The target is a bacterial protein containing an RNA polymerase alpha subunit C-terminal domain.

Target sequence: MEAKNTTSPFGKLGNPAQRALANAGITTLQQLSTFTEKEILKLHGMGKASLPILRSALEQVGLAFAG

Starting nanobody, numbered sequentially along the chain: EVQLVESGGGLVQAGGSLRLSCAASGFTVSTNLMTWYRQAPGKEREWVAAIWSDGRIRYADSVKGRFTISRDNSKNTVYLQMNSLKPEDTAVYYCNVELEGRPPPEGLYWGQGTQVTVSS

The two are predicted to dock like this:
């Protein structure tokens, strides 16, 4: 319930975007990197504002979107 | 100790084939998502292919129909069969795993890579 619960590997996403990833079975950065940005935007609840956050999280560990 | 060792790279003419291997130790290939990435000089690392524990497979659009990912669980090894190679496929190829229960970067492991060079 505090900020300590935000140990998500995806950074500080809003609740709709977190649910979108969870519903798609995406729980790790490695999994995320197998999708294109376009594919991620098609997920219900995923807005364009989340892409820079996700891109930054991937880059911090040497990964990138599939396209 | 978690370790990934890629092999099978080399120099090949365009249109040729290579088979890359990723020998894993310290974890079980069949129960983890295994991926191949590649990185050409001056470019960002690019995802190539993935195989999930349940056998689901995905490929980058640039390699669909030409590359095949597979695994041999008895050897704890993942393979990338690369056919119809193009000069654009020239890169260092890496395999990668992220182990559950270890947050990144601690849970992300990379091999040292194997060089693939495709000449025209």
């Amino acid at each position: 319930m505090e900020a300590k619960n935000t140990t998500s590997p995806f950074g500080k996403l809003g609740n709709p975007a977190q649910r979108a990833l969870a519903n798609a079975g995406i729980t790790t950065l490695q999994q995320l990197s197998t999708f294109t940005e376009k594919e991620i935007l098609k997920l219900h609840g995923m807005g364009k504002a989340s892409l820079p956050i996700l891109r930054s999280a991937l880059e911090q560990v040497g990964l990138a979107f599939a396209g | 100790e978690v370790q990934l060792v890629e092999s099978g790279g080399g120099l090949v003419q365009a249109g040729g084939s290579l088979r890359l291997s990723c020998a894993a130790s310290g974890f079980t290939v069949s129960t983890n998502l295994m991926t191949w990435y590649r990185q050409a000089p001056g470019k960002e690392r690019e995802w190539v292919a993935a195989i999930w524990s349940d056998g689901r497979i995905r490929y980058a659009d640039s390699v669909k129909g030409r590359f095949t990912i597979s695994r041999d669980n008895s050897k704890n090894t993942v393979y990338l069969q690369m056919n119809s190679l193009k000069p654009e496929d020239t890169a260092v190829y890496y395999c990668n795993v992220e182990l559950e229960g270890r947050p990144p970067p601690e849970g992300l492991y990379w091999g040292q890579g194997t060089q693939v060079t495709v000449s025209s």

All structures and changes in binding described here are computed, and none has been measured.

After L33->W, the first trial, the binder is predicted to show about the same affinity as the starting design. L33, in CDR1, lies against the target's helical Q30 and Q31 and hydrogen bonds to Q30 through its own backbone. Tryptophan keeps that bond and the Q31 contact but stops packing against Q30. The extra bulk seems to fit without adding anything, and leucine stays.

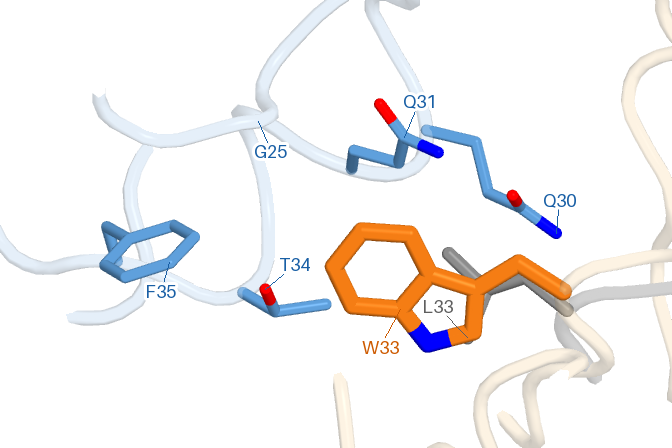
L33->W near target Q30 and Q31, with the old side chain gray, the new one orange and target residues blue. These views use one predicted model apiece and draw its polar contacts as dashes; the text goes by what most predictions agree on, which may be fewer bonds.

The second trial pairs M34->H in CDR1 with A50->T in CDR2, and the predicted hold on the target is looser. M34 only grazes target Q30, and A50 only grazes target T34. The variant cannot be placed reliably on the target, and such marginal contacts do not explain the loss. Neither mutation is kept.

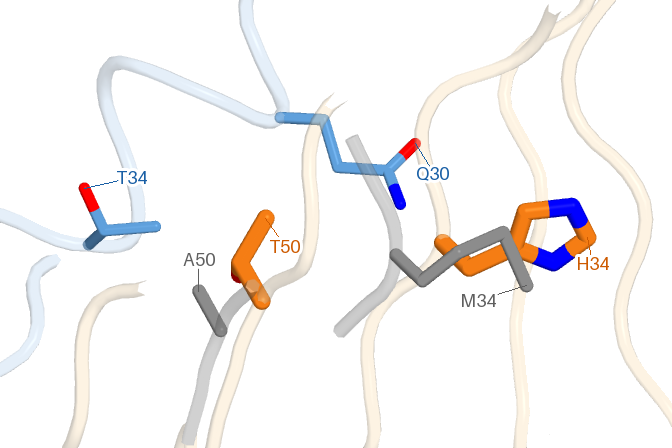
M34->H and A50->T with target Q30 and T34.

Once T35->D and E98->N are made in the third trial, the modelled interaction is severely undermined. The binder's T35 hydrogen bonds to target Q30 and rests against it. E98, in CDR3, lies along target T28 and Q30 and hydrogen bonds to the backbone of L29 and Q30. The new binding mode is uncertain, but adding a charge at 35 while shortening 98 plausibly disrupts this polar network from both sides. Both are dropped.

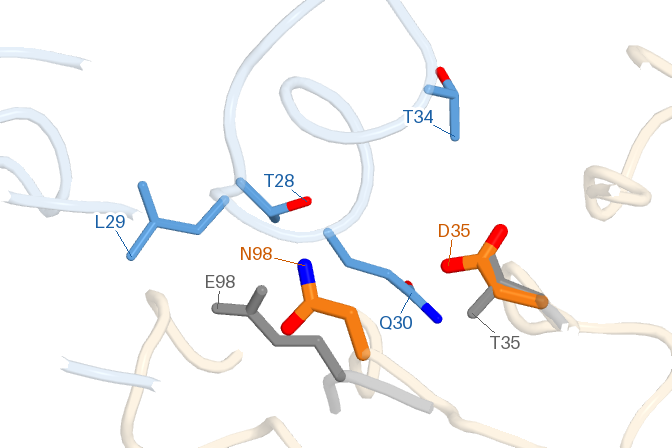
T35->D and E98->N, overlaid on the earlier design's pose, with target T28, L29 and Q30.

In the fourth trial, the R58->G and P104->Y variant is set against the best design so far, still the starting one, and its predicted binding is inferior. R58, in CDR2, hydrogen bonds to the backbone of target T34, leans on T34 and F35, and forms a salt bridge with E39. P104, in CDR3, sits against the target's nonpolar P9, L29 and V61. Glycine has no side chain to do arginine's work, and tyrosine may crowd proline's site. With no dependable model of the complex, either could be responsible, and both are discarded.

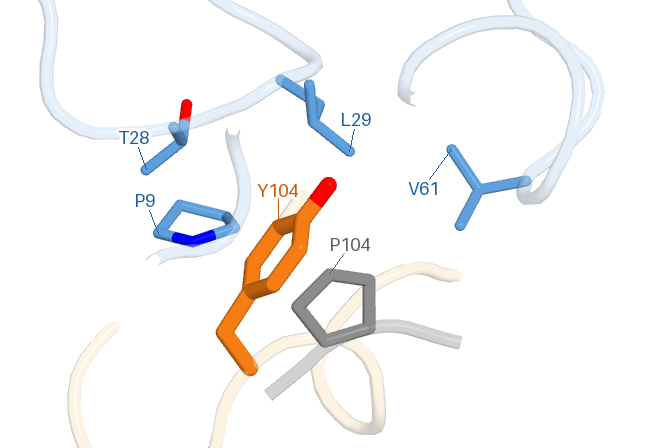
P104->Y among target P9, L29 and V61.

After M34->L and L108->D, the fifth trial, the binder is expected to show a large loss in affinity. M34 hardly meets the target, whereas L108 in CDR3 covers target V61. A carboxylate against valine would lose hydrophobic contact and be costly to strip of water. That makes L108->D the likelier cause, though it is not tested alone and the variant's position is unresolved. The pair is set aside.

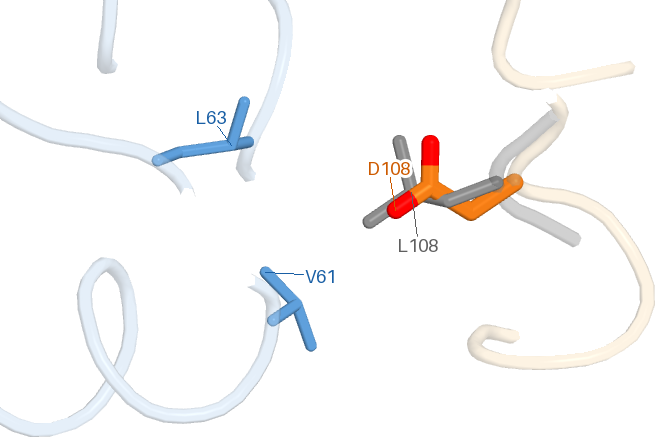
L108->D, overlaid on the earlier design's pose, beside target V61 and L63.

The sixth trial combines L33->I with E100->Y, and the computed hold on the target loosens. Isoleucine changes the branching of the side chain lying on target Q30 and Q31, while tyrosine replaces a CDR3 glutamate that just brushes target T27 and T28. No trustworthy arrangement emerges, and the old contacts offer no clear reason for the decline. The pair is not adopted.

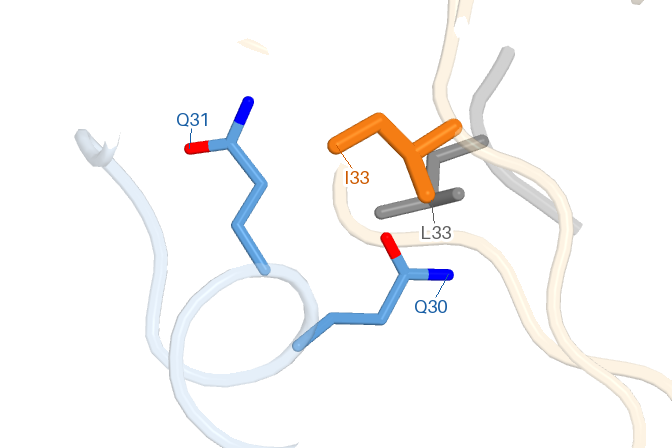
L33->I beside target Q30 and Q31.

Once N96->D is made in the seventh trial, the predicted interaction is weakened. N96, at the base of CDR3, hydrogen bonds to target Q30 through both backbone and side chain. Aspartate is nearly the same shape, but it is charged and its side chain cannot donate a hydrogen bond. Although its contacts are uncertain, a reasonable inference is that this sheltered spot tolerates a negative charge poorly. Aspartate is rejected.

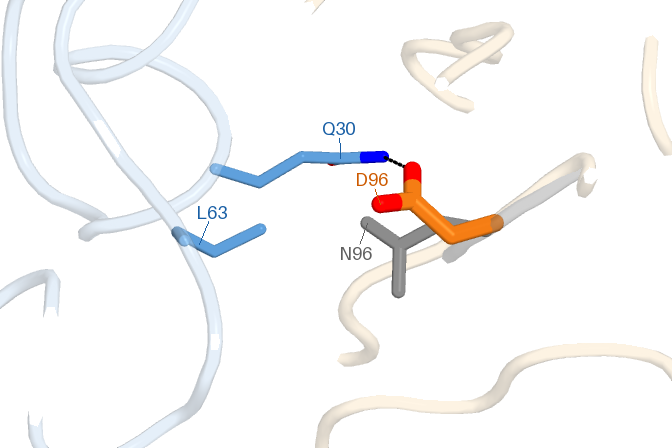
N96->D with target Q30 and L63.

The eighth trial sets the W52->T and E98->T variant against the best design so far, and its modelled binding is inferior. W52, in CDR2, rests on target T34. Threonine offers far less surface there, and at 98 it is probably too short to reach the target backbone as glutamate does. The variant has no well-defined placement to tell these effects apart, and neither mutation goes forward.

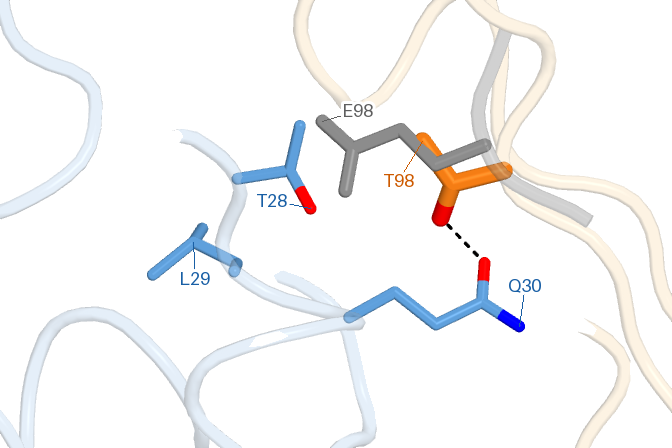
E98->T next to target T28, L29 and Q30.

After N96->R and P104->R, the ninth trial, predicted affinity falls sharply. One arginine replaces the compact hydrogen-bonding partner of target Q30, and the other replaces the proline against target P9, L29 and V61. Long, charged side chains seem ill suited to these uncharged surfaces, but the resulting geometry is unclear and neither can be singled out. Both are abandoned.

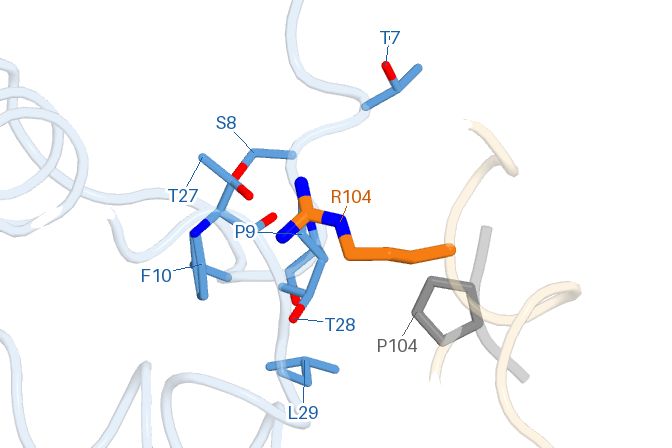
P104->R, overlaid on the earlier design's pose, near target P9, F10 and L29.

The tenth trial makes W52->L alone, and the expected hold on the target is looser. Leucine is still hydrophobic, but it lacks the broad ring that tryptophan lays against target T34. The model does not settle on a position for this variant, so the lesson is tentative: size or flatness appears to matter here. Tryptophan remains.

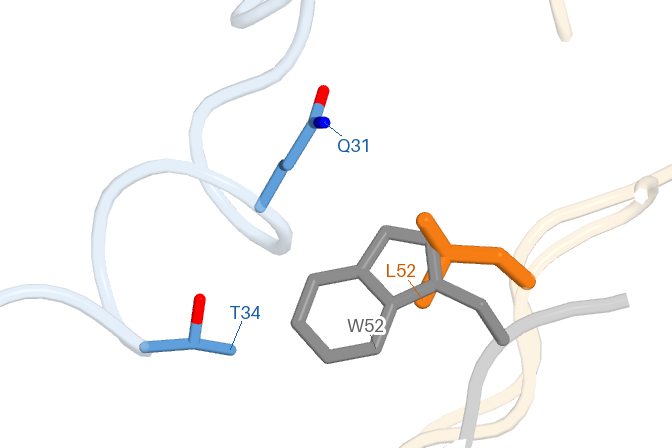
W52->L near target Q31 and T34.

Once L33->I and P104->S are made in the eleventh trial, the predicted interaction is preserved at about the level of the best design so far. Isoleucine reproduces leucine's backbone hydrogen bond to target Q30 and its packing against Q30 and Q31. Serine only skims target P9, L29 and V61, which suggests that proline's snug fit is dispensable. With nothing gained, the starting design stands.

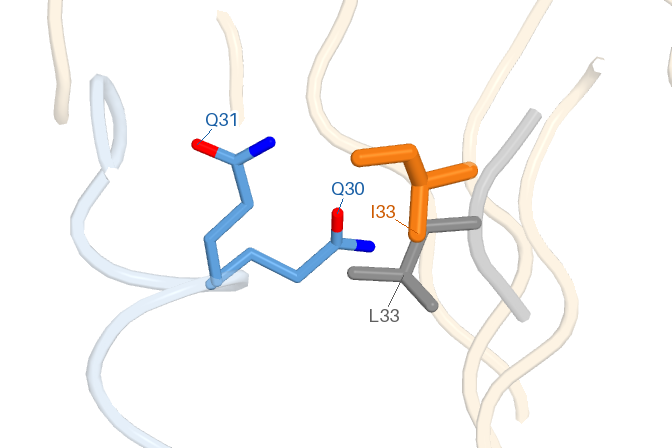
L33->I against target Q30 and Q31.

In the twelfth trial, the E98->I and L108->M variant is compared with the best design so far, and its computed binding is inferior. Isoleucine's side chain cannot make glutamate's hydrogen bonds to the backbone of target L29 and Q30, while methionine keeps a nonpolar group available for target V61. The mutation at 98 is therefore the more suspect, though it is not isolated and the new contacts cannot be trusted. Neither is retained.

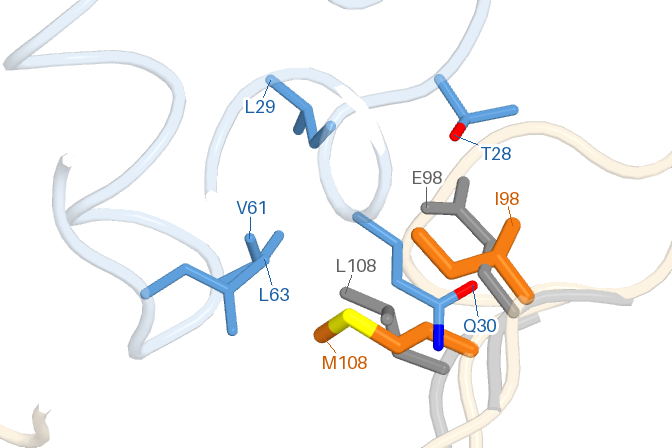
E98->I and L108->M with target L29, Q30, V61 and L63.

After N96->L, the thirteenth trial, the binder is predicted to gain affinity over the best design so far. The hydrogen bond from the binder's backbone to target Q30 survives, while the side chain trades its own hydrogen bond for packing against that glutamine. Given the losses with aspartate and with the arginine pair, this position seems to prefer an uncharged, space-filling group to a polar partner for Q30. N96->L is carried forward.

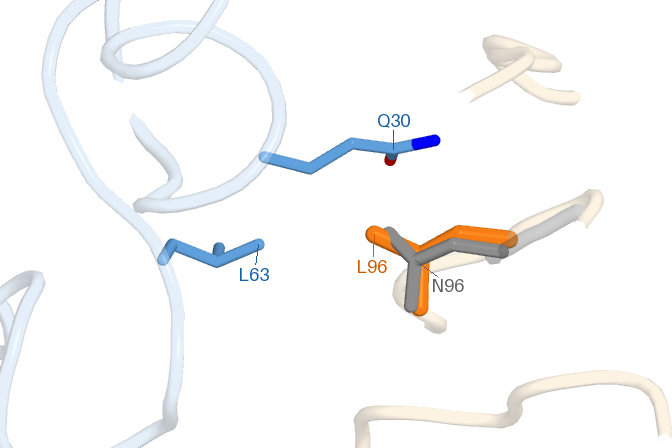
N96->L beside target Q30 and L63.

The fourteenth trial adds W52->N and E98->S to the L96 design, and the predicted hold is much looser. In that design W52 only lightly contacts target Q31 and T34, while E98 still bonds to the backbone of target L29 and Q30. Both replacements are smaller and probably fall short of those partners, although the complex is too uncertain to confirm it. Both are dropped.

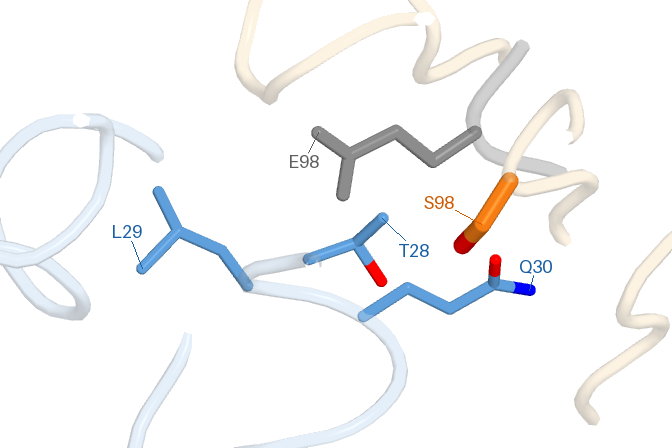
E98->S, overlaid on the earlier design's pose, with target T28, L29 and Q30.

Once E100->Y and L108->Y are made in the fifteenth trial, the modelled interaction is strengthened. Y108 keeps leucine's contact with target V61, extends over L29 and Q30, and hydrogen bonds to the L29 backbone. The binder's L96 now also meets target L63, while E98 gives up its bonds to the backbone of L29 and Q30. Position 100 goes from grazing target T27 to having no stable contact. The contacts thus point to Y108, whose ring and hydroxyl suit a nonpolar patch with an accessible backbone, but no variant tests it alone. Both mutations join L96.

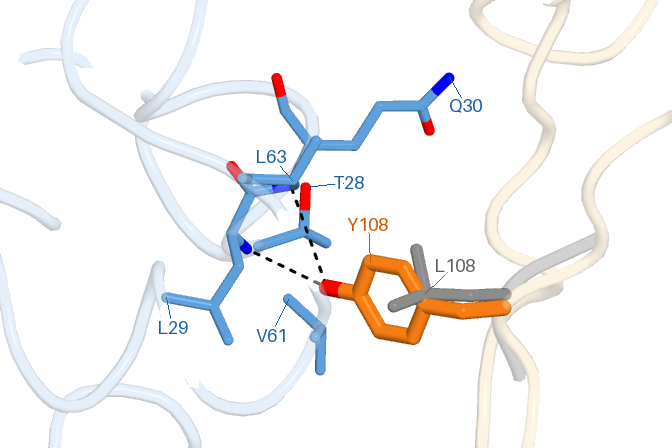
L108->Y with target L29, Q30, V61 and L63.

In the sixteenth trial, the I57->T and R58->K variant is set against the best design so far, and its predicted binding is superior. Position 57, in CDR2, makes no lasting target contact before or after. K58 keeps the hydrogen bond to the backbone of target T34 and settles against that residue, but loses arginine's contact with F35 and its salt bridge to E39. The binder's W52 also comes off T34. These contacts do not account for the gain, which belongs to the pair. Both are kept.

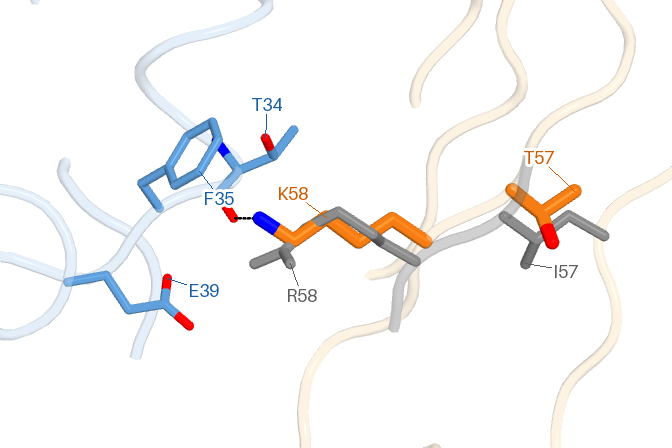
I57->T and R58->K with target T34, F35 and E39.

The overall best design carries I57->T, R58->K, N96->L, E100->Y and L108->Y. It is predicted to bind far better than the starting design, with moderate confidence in the modelled interface.

Final sequence: EVQLVESGGGLVQAGGSLRLSCAASGFTVSTNLMTWYRQAPGKEREWVAAIWSDGRTKYADSVKGRFTISRDNSKNTVYLQMNSLKPEDTAVYYCLVELYGRPPPEGYYWGQGTQVTVSS

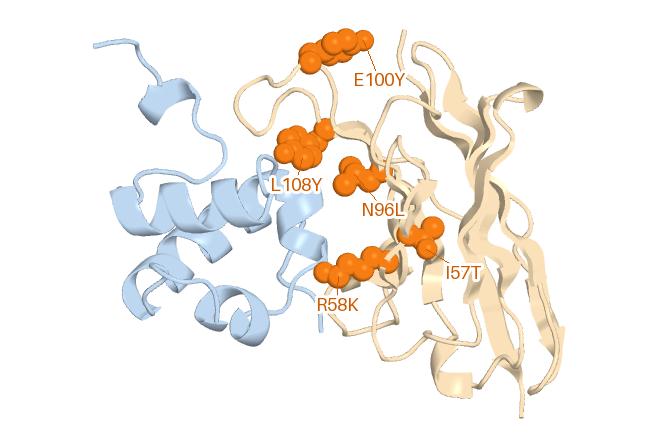
The final complex, with the target pale blue, the binder pale orange and the side chains that differ from the start as orange spheres.

The predictions favor a binder that surrounds target Q30, with backbone hydrogen bonds from binder positions 33, 96 and 98 and a further bond from T35. Position 96 does best with leucine, which also reaches target L63. Tyrosine at 108 appears well matched to target L29, Q30 and V61. Glutamate is the safest choice at 98: every replacement loses predicted affinity, though always alongside another mutation. Position 33 accepts several hydrophobic side chains, and 104 tolerates serine as well as proline.

The framework residues Y37, W47 and W110, never varied, cover target S33, T34, L63 and A66, with Y37 hydrogen bonding to S33. At 58, the models favor a long, basic side chain that reaches the backbone of target T34, and the salt bridge to E39 appears optional. They argue against shrinking W52, even though its contact fades in the final design, and against introducing charge at 96. Less certainly, since those mutations come only in pairs, they also disfavor charge at 35, 104 and 108.